Target, a Bacillaceae protein containing a Ger(x)C family spore germination C-terminal domain: MIKKGENSVCEFVGGAVIKNGKMVEVINPDETLLYNAFNDESNQGKIEVLDEGSVMILGNRMNHASSIIDGRPHFHSDLRLSVMVLETKGEASREEIKEALTALLLERYDRMFSKIQSSEADILGIGQYFRKEISREELKKWRSKYYPELVFTQDIVINIQNEGNLRMPSDKES

Starting nanobody (VHH): QVQLQESGGGLVQPGGSLRLSCAASGTKRKPYLLGWYRQAPGKERELVASITLTRYTIYAESVEGRFTISRDNVKNTLYLQMNSLKPEDTAMYYCRDRVRQSWGQGTQVTVSS

A model of the two together, with the target as the first chain:
Amino acid sequence: MIKKGENSVCEFVGGAVIKNGKMVEVINPDETLLYNAFNDESNQGKIEVLDEGSVMILGNRMNHASSIIDGRPHFHSDLRLSVMVLETKGEASREEIKEALTALLLERYDRMFSKIQSSEADILGIGQYFRKEISREELKKWRSKYYPELVFTQDIVINIQNEGNLRMPSDKES
Amino acid sequence: QVQLQESGGGLVQPGGSLRLSCAASGTKRKPYLLGWYRQAPGKERELVASITLTRYTIYAESVEGRFTISRDNVKNTLYLQMNSLKPEDTAMYYCRDRVRQSWGQGTQVTVSS
Repeated sequence: MIKKGENSVCEFVGGAVIKNGKMVEVINPDETLLYNAFNDESNQGKIEVLDEGSVMILGNRMNHASSIIDGRPHFHSDLRLSVMVLETKGEASREEIKEALTALLLERYDRMFSKIQSSEADILGIGQYFRKEISREELKKWRSKYYPELVFTQDIVINIQNEGNLRMPSDKES
Repeated sequence: QVQLQESGGGLVQPGGSLRLSCAASGTKRKPYLLGWYRQAPGKERELVASITLTRYTIYAESVEGRFTISRDNVKNTLYLQMNSLKPEDTAMYYCRDRVRQSWGQGTQVTVSS
């Protein structure tokens, strides 16, 4: 790889953040979905959805919006996740699976962002979205001045793809 | 859908304590993710603390160590114990079902000497 003698910046190693040779923050493996989606990368695999069941990831898309409001940076992400239900536990309904998965992903997002923000490592590269919002000179202060005050929000929309989405549901309960 | 009603706000001196409550009703499914938000005059609404059905908690850095979020899943009630209150904690406090994106009406907390 392009391994140069860089010895100043954070380094991403297996879900960990390394800053100046020290481990600073850790991206938990279960947070990788959100990290990949943020970078417009595909995700695959199974998600255990709390006590309600499990789903298979079919696709993801995340859109971002940035703004400066009253001097504070605001960053909003919309995650759209398509899944297929693999198992349901008990009598979990389709809606219960959606709500549980939404809660799970929101909690994982909160946890991941909190760790990254408290380390002042902009591992998600959010500063680049503010190039049109603040001057080049002010962007040099991103990590010290703006990032600690960043307001970060997330919307999540789950689309379940199964017999109900394929058209002829063989067991349509009204 | 879900109905949320806050209570417990009021006027308190710096260093004092308050306990906020939020009753959730109008739904047969228990809320998976509840949170407290606050909005100070001239500021935007911000997350203060959040708690999952399994009681994982997240706190804003400004309140960690001073505030405690909890929930009673039998009563469907969310709580916020606020200790060591500061003037900067003055705000309207809102309960939210974060999954259903429902808000309560808010309860005012004012910390002044």

The target site is largely acidic. Its helical part presents Glu95, Glu96, Glu99, Glu107, Asp110 and Arg111 around the uncharged Ala100, Thr102, Ala103 and Leu106. Nearby lie loop residues Leu50 and Asp51 and strand residues Glu52, Arg72, His74, Val151, Gln154 and Asp155. Numbering is sequential along each chain rather than by an antibody scheme.

All structures here are predicted, and every binding outcome is computed from their interfaces, not measured. Each round mutates the parent sequence, the best nanobody so far.

Round 1 tests p.Thr52Arg in CDR2, and predicted binding is essentially unchanged. Arginine turns threonine's packing against target Glu107 into a salt bridge. However, the pose shifts, and the binder loses contacts from Leu33 to Leu106 and from Ile58 to Asp110, along with framework Glu44's hydrogen bond to His74. These losses may cancel the gain. Thr52 stays.

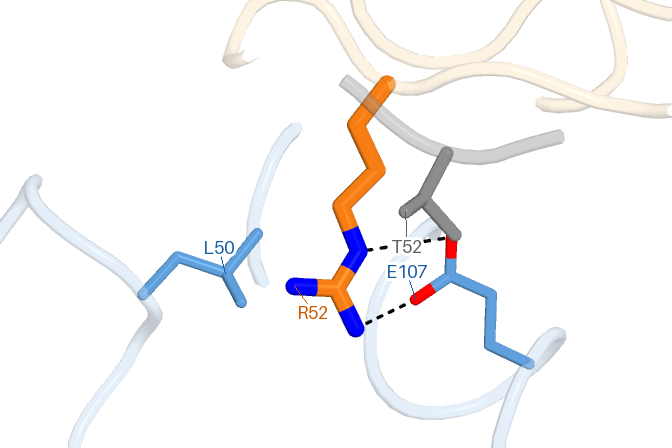
Binder p.Thr52Arg near target Leu50 and Glu107, with the old side chain gray, the new one orange and target residues blue. Each close-up shows one of several predicted models, with close polar atoms joined by dashes; the text goes by what most predictions agree on, which may be fewer bonds.

Round 2 combines p.Arg29Trp in CDR1 with p.Val99Ile in CDR3. The pair is predicted to weaken binding greatly. In the parent, Arg29 lies against target Glu96 and forms a salt bridge with Glu99, while Val99 touches Glu99, Thr102 and Ala103. The variant has no reliable pose. Lost charge or added bulk could be responsible, and neither mutation is kept.

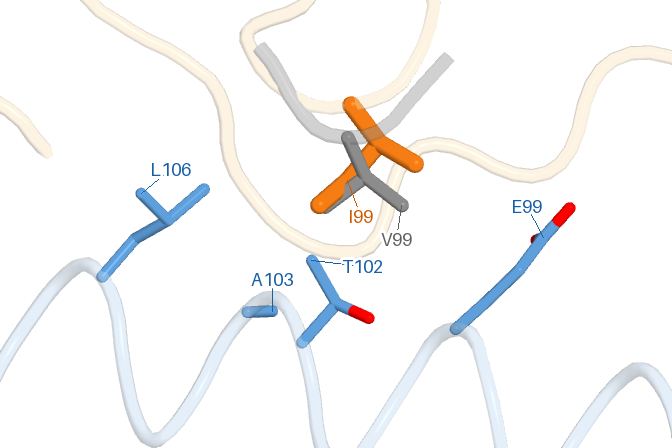
Binder p.Val99Ile with target Glu99, Thr102, Ala103 and Leu106.

Round 3 makes p.Arg98Val in CDR3, with a strongly negative predicted effect. Arg98 forms a salt bridge with target Asp110, and the variant cannot be placed with confidence. Valine is short and nonpolar, so it presumably leaves that carboxylate without a partner. The parent stands.

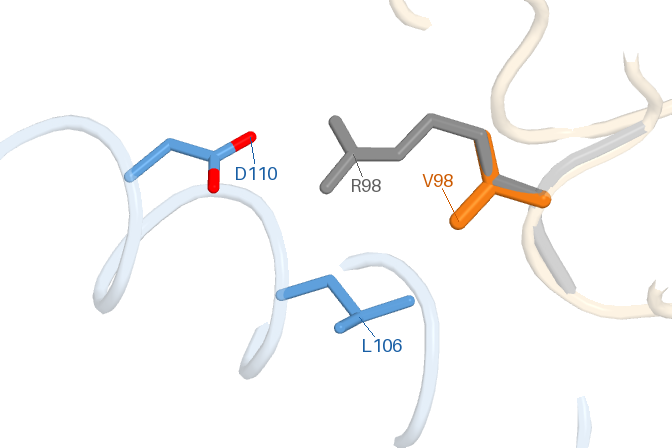
Binder p.Arg98Val, overlaid on the parent pose, with target Leu106 and Asp110.

Round 4 introduces p.Thr54Asp in CDR2, and the modelled interaction gets stronger. Threonine has no consistent target contact, and aspartate only grazes Leu50. The benefit seems indirect: in CDR1, Arg29 gains packing against target Glu99 and Lys30 gains a salt bridge with Glu52. This variant becomes the parent sequence.

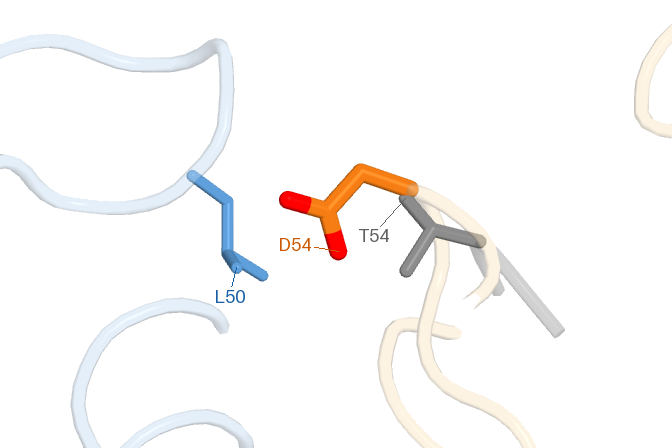
Binder p.Thr54Asp beside target Leu50.

Round 5 tests p.Tyr32Val in CDR1. The variant is much less likely to bind, by the model. Tyrosine hydrogen-bonds to target Glu52 and rests against Glu52, Glu99 and Ala100, whereas valine reaches only Ala103. The contacts just gained by Arg29 and Lys30 also vanish, suggesting that the ring helps seat the whole loop. Tyr32 is retained.

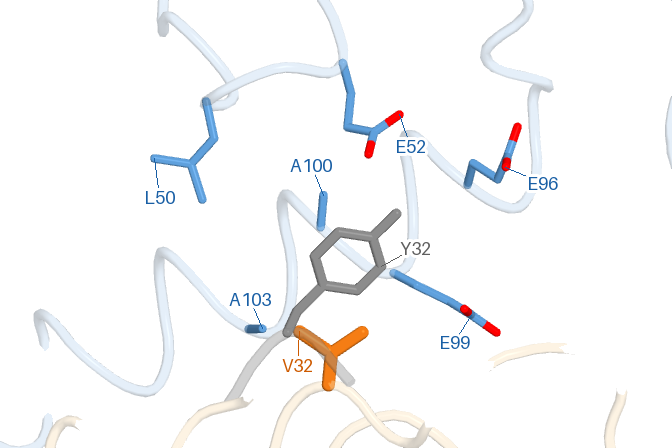
Binder p.Tyr32Val among target Leu50, Glu52, Glu96, Glu99, Ala100 and Ala103.

Round 6 pairs p.Tyr32His with p.Leu33His in CDR1, and the modelled interaction gets far weaker. His32 touches only target Ala103. His33 keeps leucine's contact with Leu106, gives up Ala103 and hydrogen-bonds to Asp110. The pose moves, bringing binder Asp54 near the like-charged Glu107 and undoing the same Arg29 and Lys30 contacts. The pattern resembles round 5, though the histidines cannot be judged separately. Both are discarded.

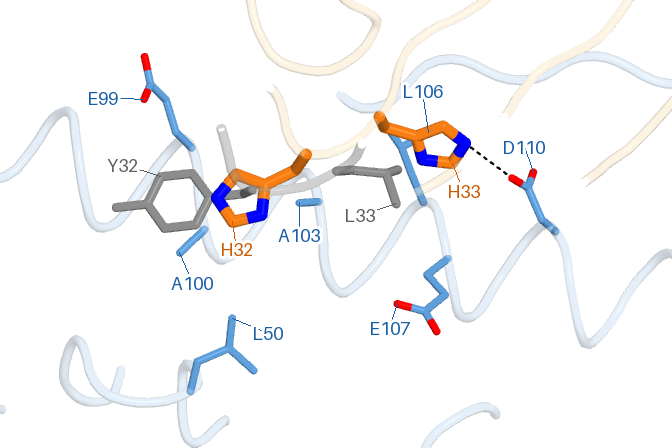
Binder p.Tyr32His and p.Leu33His with target Leu50, Glu99, Ala100, Ala103, Leu106, Glu107 and Asp110.

Round 7 makes p.Lys30Phe in CDR1, which is predicted to weaken binding. Lysine's salt bridge with target Glu52 disappears, and phenylalanine finds no lasting contact. A new hydrogen bond from binder Tyr56 to target Arg111 apparently does not make up for the missing charge pair. Lys30 stays.

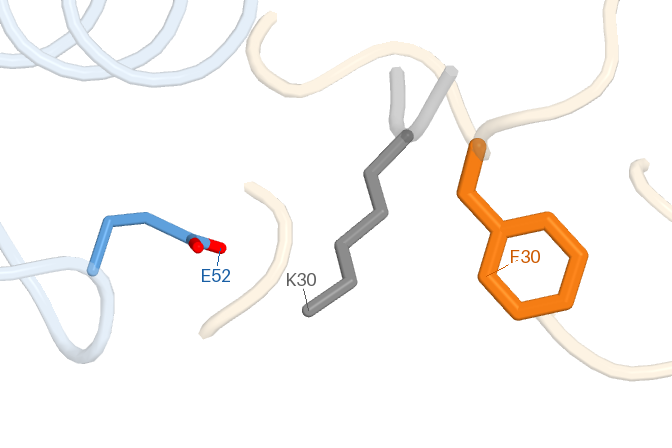
Binder p.Lys30Phe beside target Glu52.

Round 8 combines p.Arg29Lys and p.Pro31Leu in CDR1, and the predicted effect is positive. Lysine gives up arginine's packing on target Glu96 and Glu99 but forms salt bridges with both Glu95 and Glu99. Neither proline nor leucine at 31 steadily touches the target, although replacing proline could free the backbone. Elsewhere, binder Glu44 meets Val151 and Arg98 meets Leu106, while Asp54 approaches the like-charged Asp51. Credit cannot be divided, and both mutations enter the parent sequence.

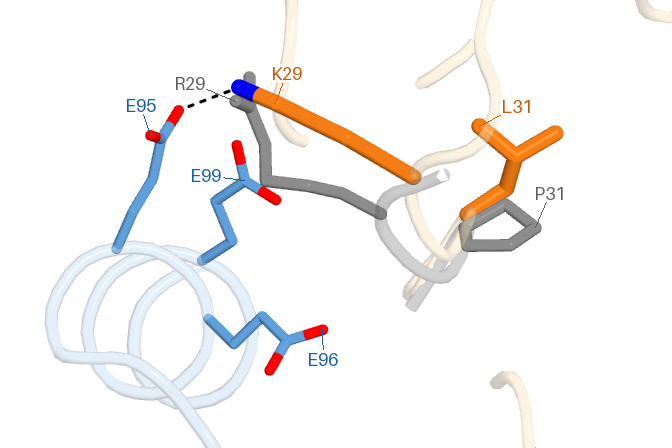
Binder p.Arg29Lys and p.Pro31Leu near target Glu95, Glu96 and Glu99.

Round 9 tests p.Ile58Leu in CDR2. This variant is more likely to bind, by the model. Isoleucine lies against target Glu107 and Arg111, and leucine against Asp110 and Arg111. The two are equal in size, so leucine's branching may simply fit the carbon portions of these side chains better. Leu58 is carried forward.

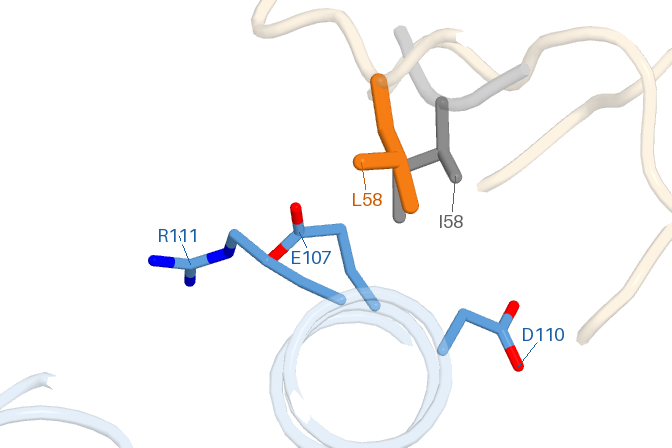
Binder p.Ile58Leu with target Glu107, Asp110 and Arg111.

Round 10 pairs p.Tyr56Asp with p.Leu58Ser in CDR2, and together they are predicted to weaken binding sharply. Aspartate puts a negative charge near target Glu107, where tyrosine packed. Serine loses Asp110 and Arg111 and just brushes Glu107. Binder Thr52 gains contact with Glu107, but Arg98 leaves Leu106. Repulsion or lost packing could explain the drop. The parent is kept.

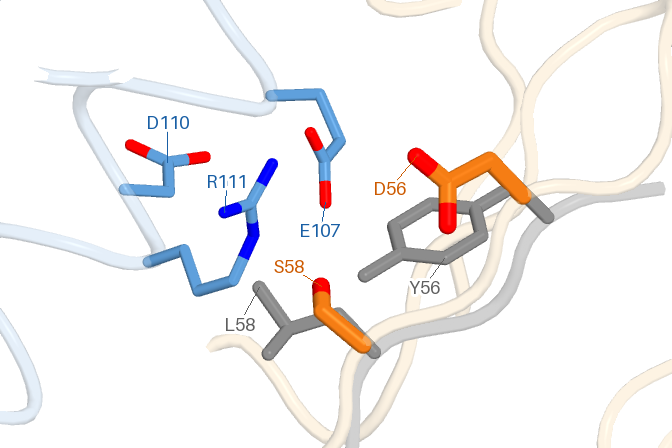
Binder p.Tyr56Asp and p.Leu58Ser near target Glu107, Asp110 and Arg111.

Round 11 introduces p.Arg98Tyr in CDR3, leaving the modelled interaction about level. Tyrosine keeps the packing on target Leu106 and replaces the Asp110 salt bridge with a hydrogen bond. Binder Thr57 adds a backbone hydrogen bond to Arg111. Set against round 3, this suggests that reach and a hydrogen-bond donor matter more here than charge. Arg98 remains.

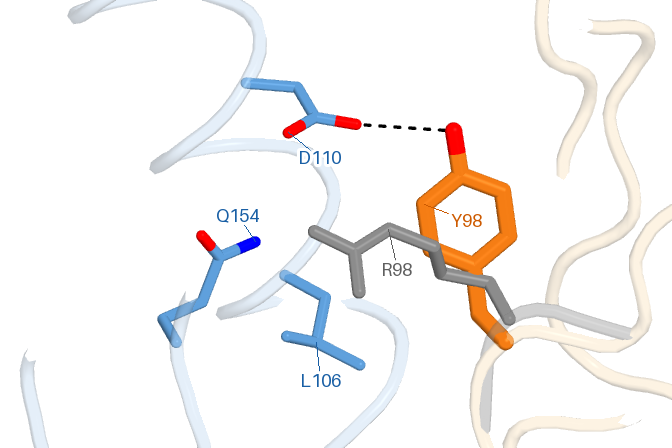
Binder p.Arg98Tyr with target Leu106, Asp110 and Gln154.

Round 12 makes p.Tyr32Thr in CDR1. The predicted effect is large and negative. Threonine touches and hydrogen-bonds to target Glu99 but loses tyrosine's contacts with Leu50, Glu52 and Ala100. The salt bridges from Lys29 to Glu99 and from Lys30 to Glu52 break too. Like valine and histidine, threonine seems too short to span this surface, and it is dropped.

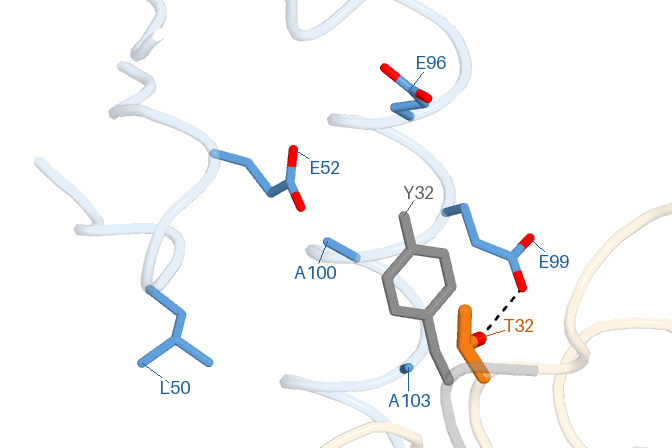
Binder p.Tyr32Thr among target Leu50, Glu52, Glu96, Glu99, Ala100 and Ala103.

Round 13 tests p.Tyr56Asp alone, with no clear predicted effect on binding. Packing against target Glu107 again gives way to neighbouring negative charges. Since this is tolerated, the drop in round 10 probably comes from p.Leu58Ser, alone or in combination with the aspartate. The parent is unchanged.

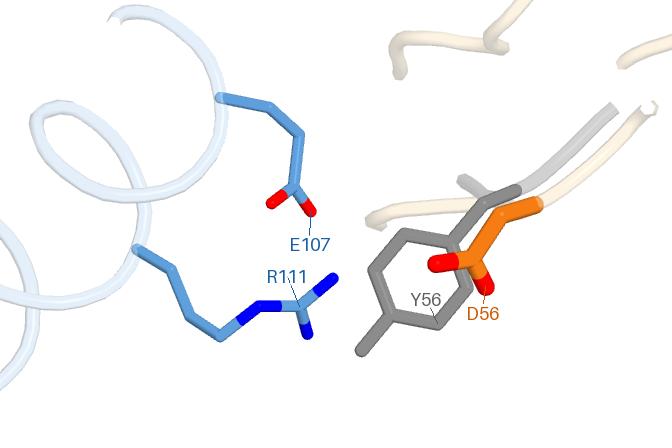
Binder p.Tyr56Asp near target Glu107 and Arg111.

Round 14 tests p.Tyr56Phe in CDR2, and the variant is about as likely to bind as the parent, by the model. Without the hydroxyl, the ring has no stable contact with target Glu107, while binder Thr57 gains a backbone hydrogen bond to Arg111. This side chain appears to contribute little. Tyr56 stays.

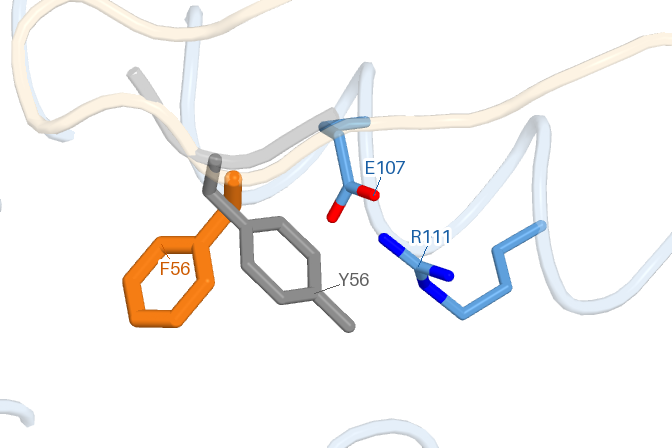
Binder p.Tyr56Phe near target Glu107 and Arg111.

Round 15 combines p.Leu33Tyr in CDR1 with p.Val99Trp in CDR3, and the modelled interaction gets much weaker. Tyr33 keeps leucine's contacts with target Ala103, Leu106 and Glu107, adding packing and a hydrogen bond at Asp110. Trp99 keeps Glu99 and trades Ala103 for Thr102 and Leu106. Binder Lys30, Tyr32 and Thr52 also gain packing, so the contacts do not explain the result. Neither mutation is adopted.

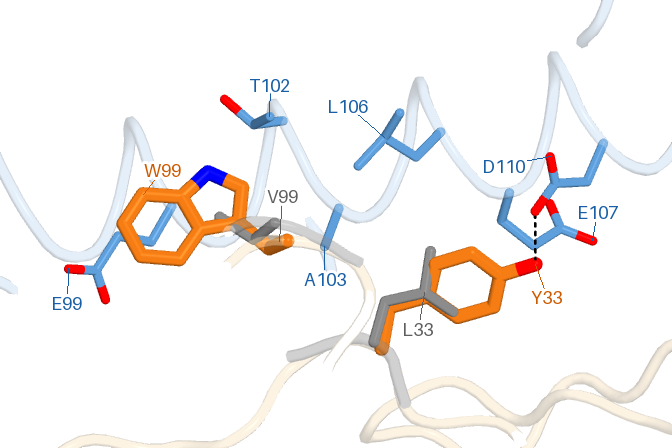
Binder p.Leu33Tyr and p.Val99Trp with target Glu99, Thr102, Ala103, Leu106, Glu107 and Asp110.

The best design is the round 9 variant, carrying p.Arg29Lys, p.Pro31Leu, p.Thr54Asp and p.Ile58Leu. It is predicted to bind far more strongly than the starting nanobody, with a confidently modelled interface.

Final sequence: QVQLQESGGGLVQPGGSLRLSCAASGTKKKLYLLGWYRQAPGKERELVASITLDRYTLYAESVEGRFTISRDNVKNTLYLQMNSLKPEDTAMYYCRDRVRQSWGQGTQVTVSS

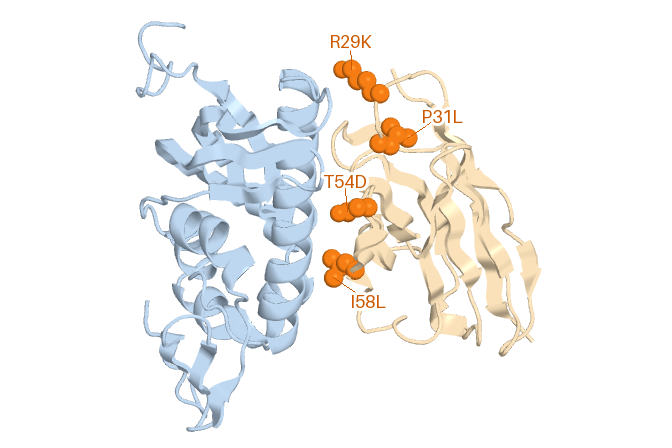
The final complex, with the target pale blue, the binder pale orange and side chains that differ from the start as orange spheres.

For this target, the predictions favor a binder with Tyr32 spanning target Leu50, Glu52, Glu99 and Ala100, beside lysines at 29 and 30 that pair with Glu99 and Glu52. Position 98 needs a long donor, arginine or tyrosine, to reach Asp110, and leucine suits position 58, against Asp110 and Arg111. Asp54 seems to help indirectly, while position 56 is permissive. Binder Arg100, Gln101 and Glu44 add polar links to Glu99, Asp155 and Arg72, though their importance is untested.

The predictions argue against smaller residues at 32, removing the charge at 30, valine at 98 and probably serine at 58. Compact Leu33 and Val99 are the safer choices over target Ala103, although their replacements appear only in paired mutations. An added salt bridge or hydrogen bond is no guarantee of better predicted binding, particularly when it displaces existing contacts.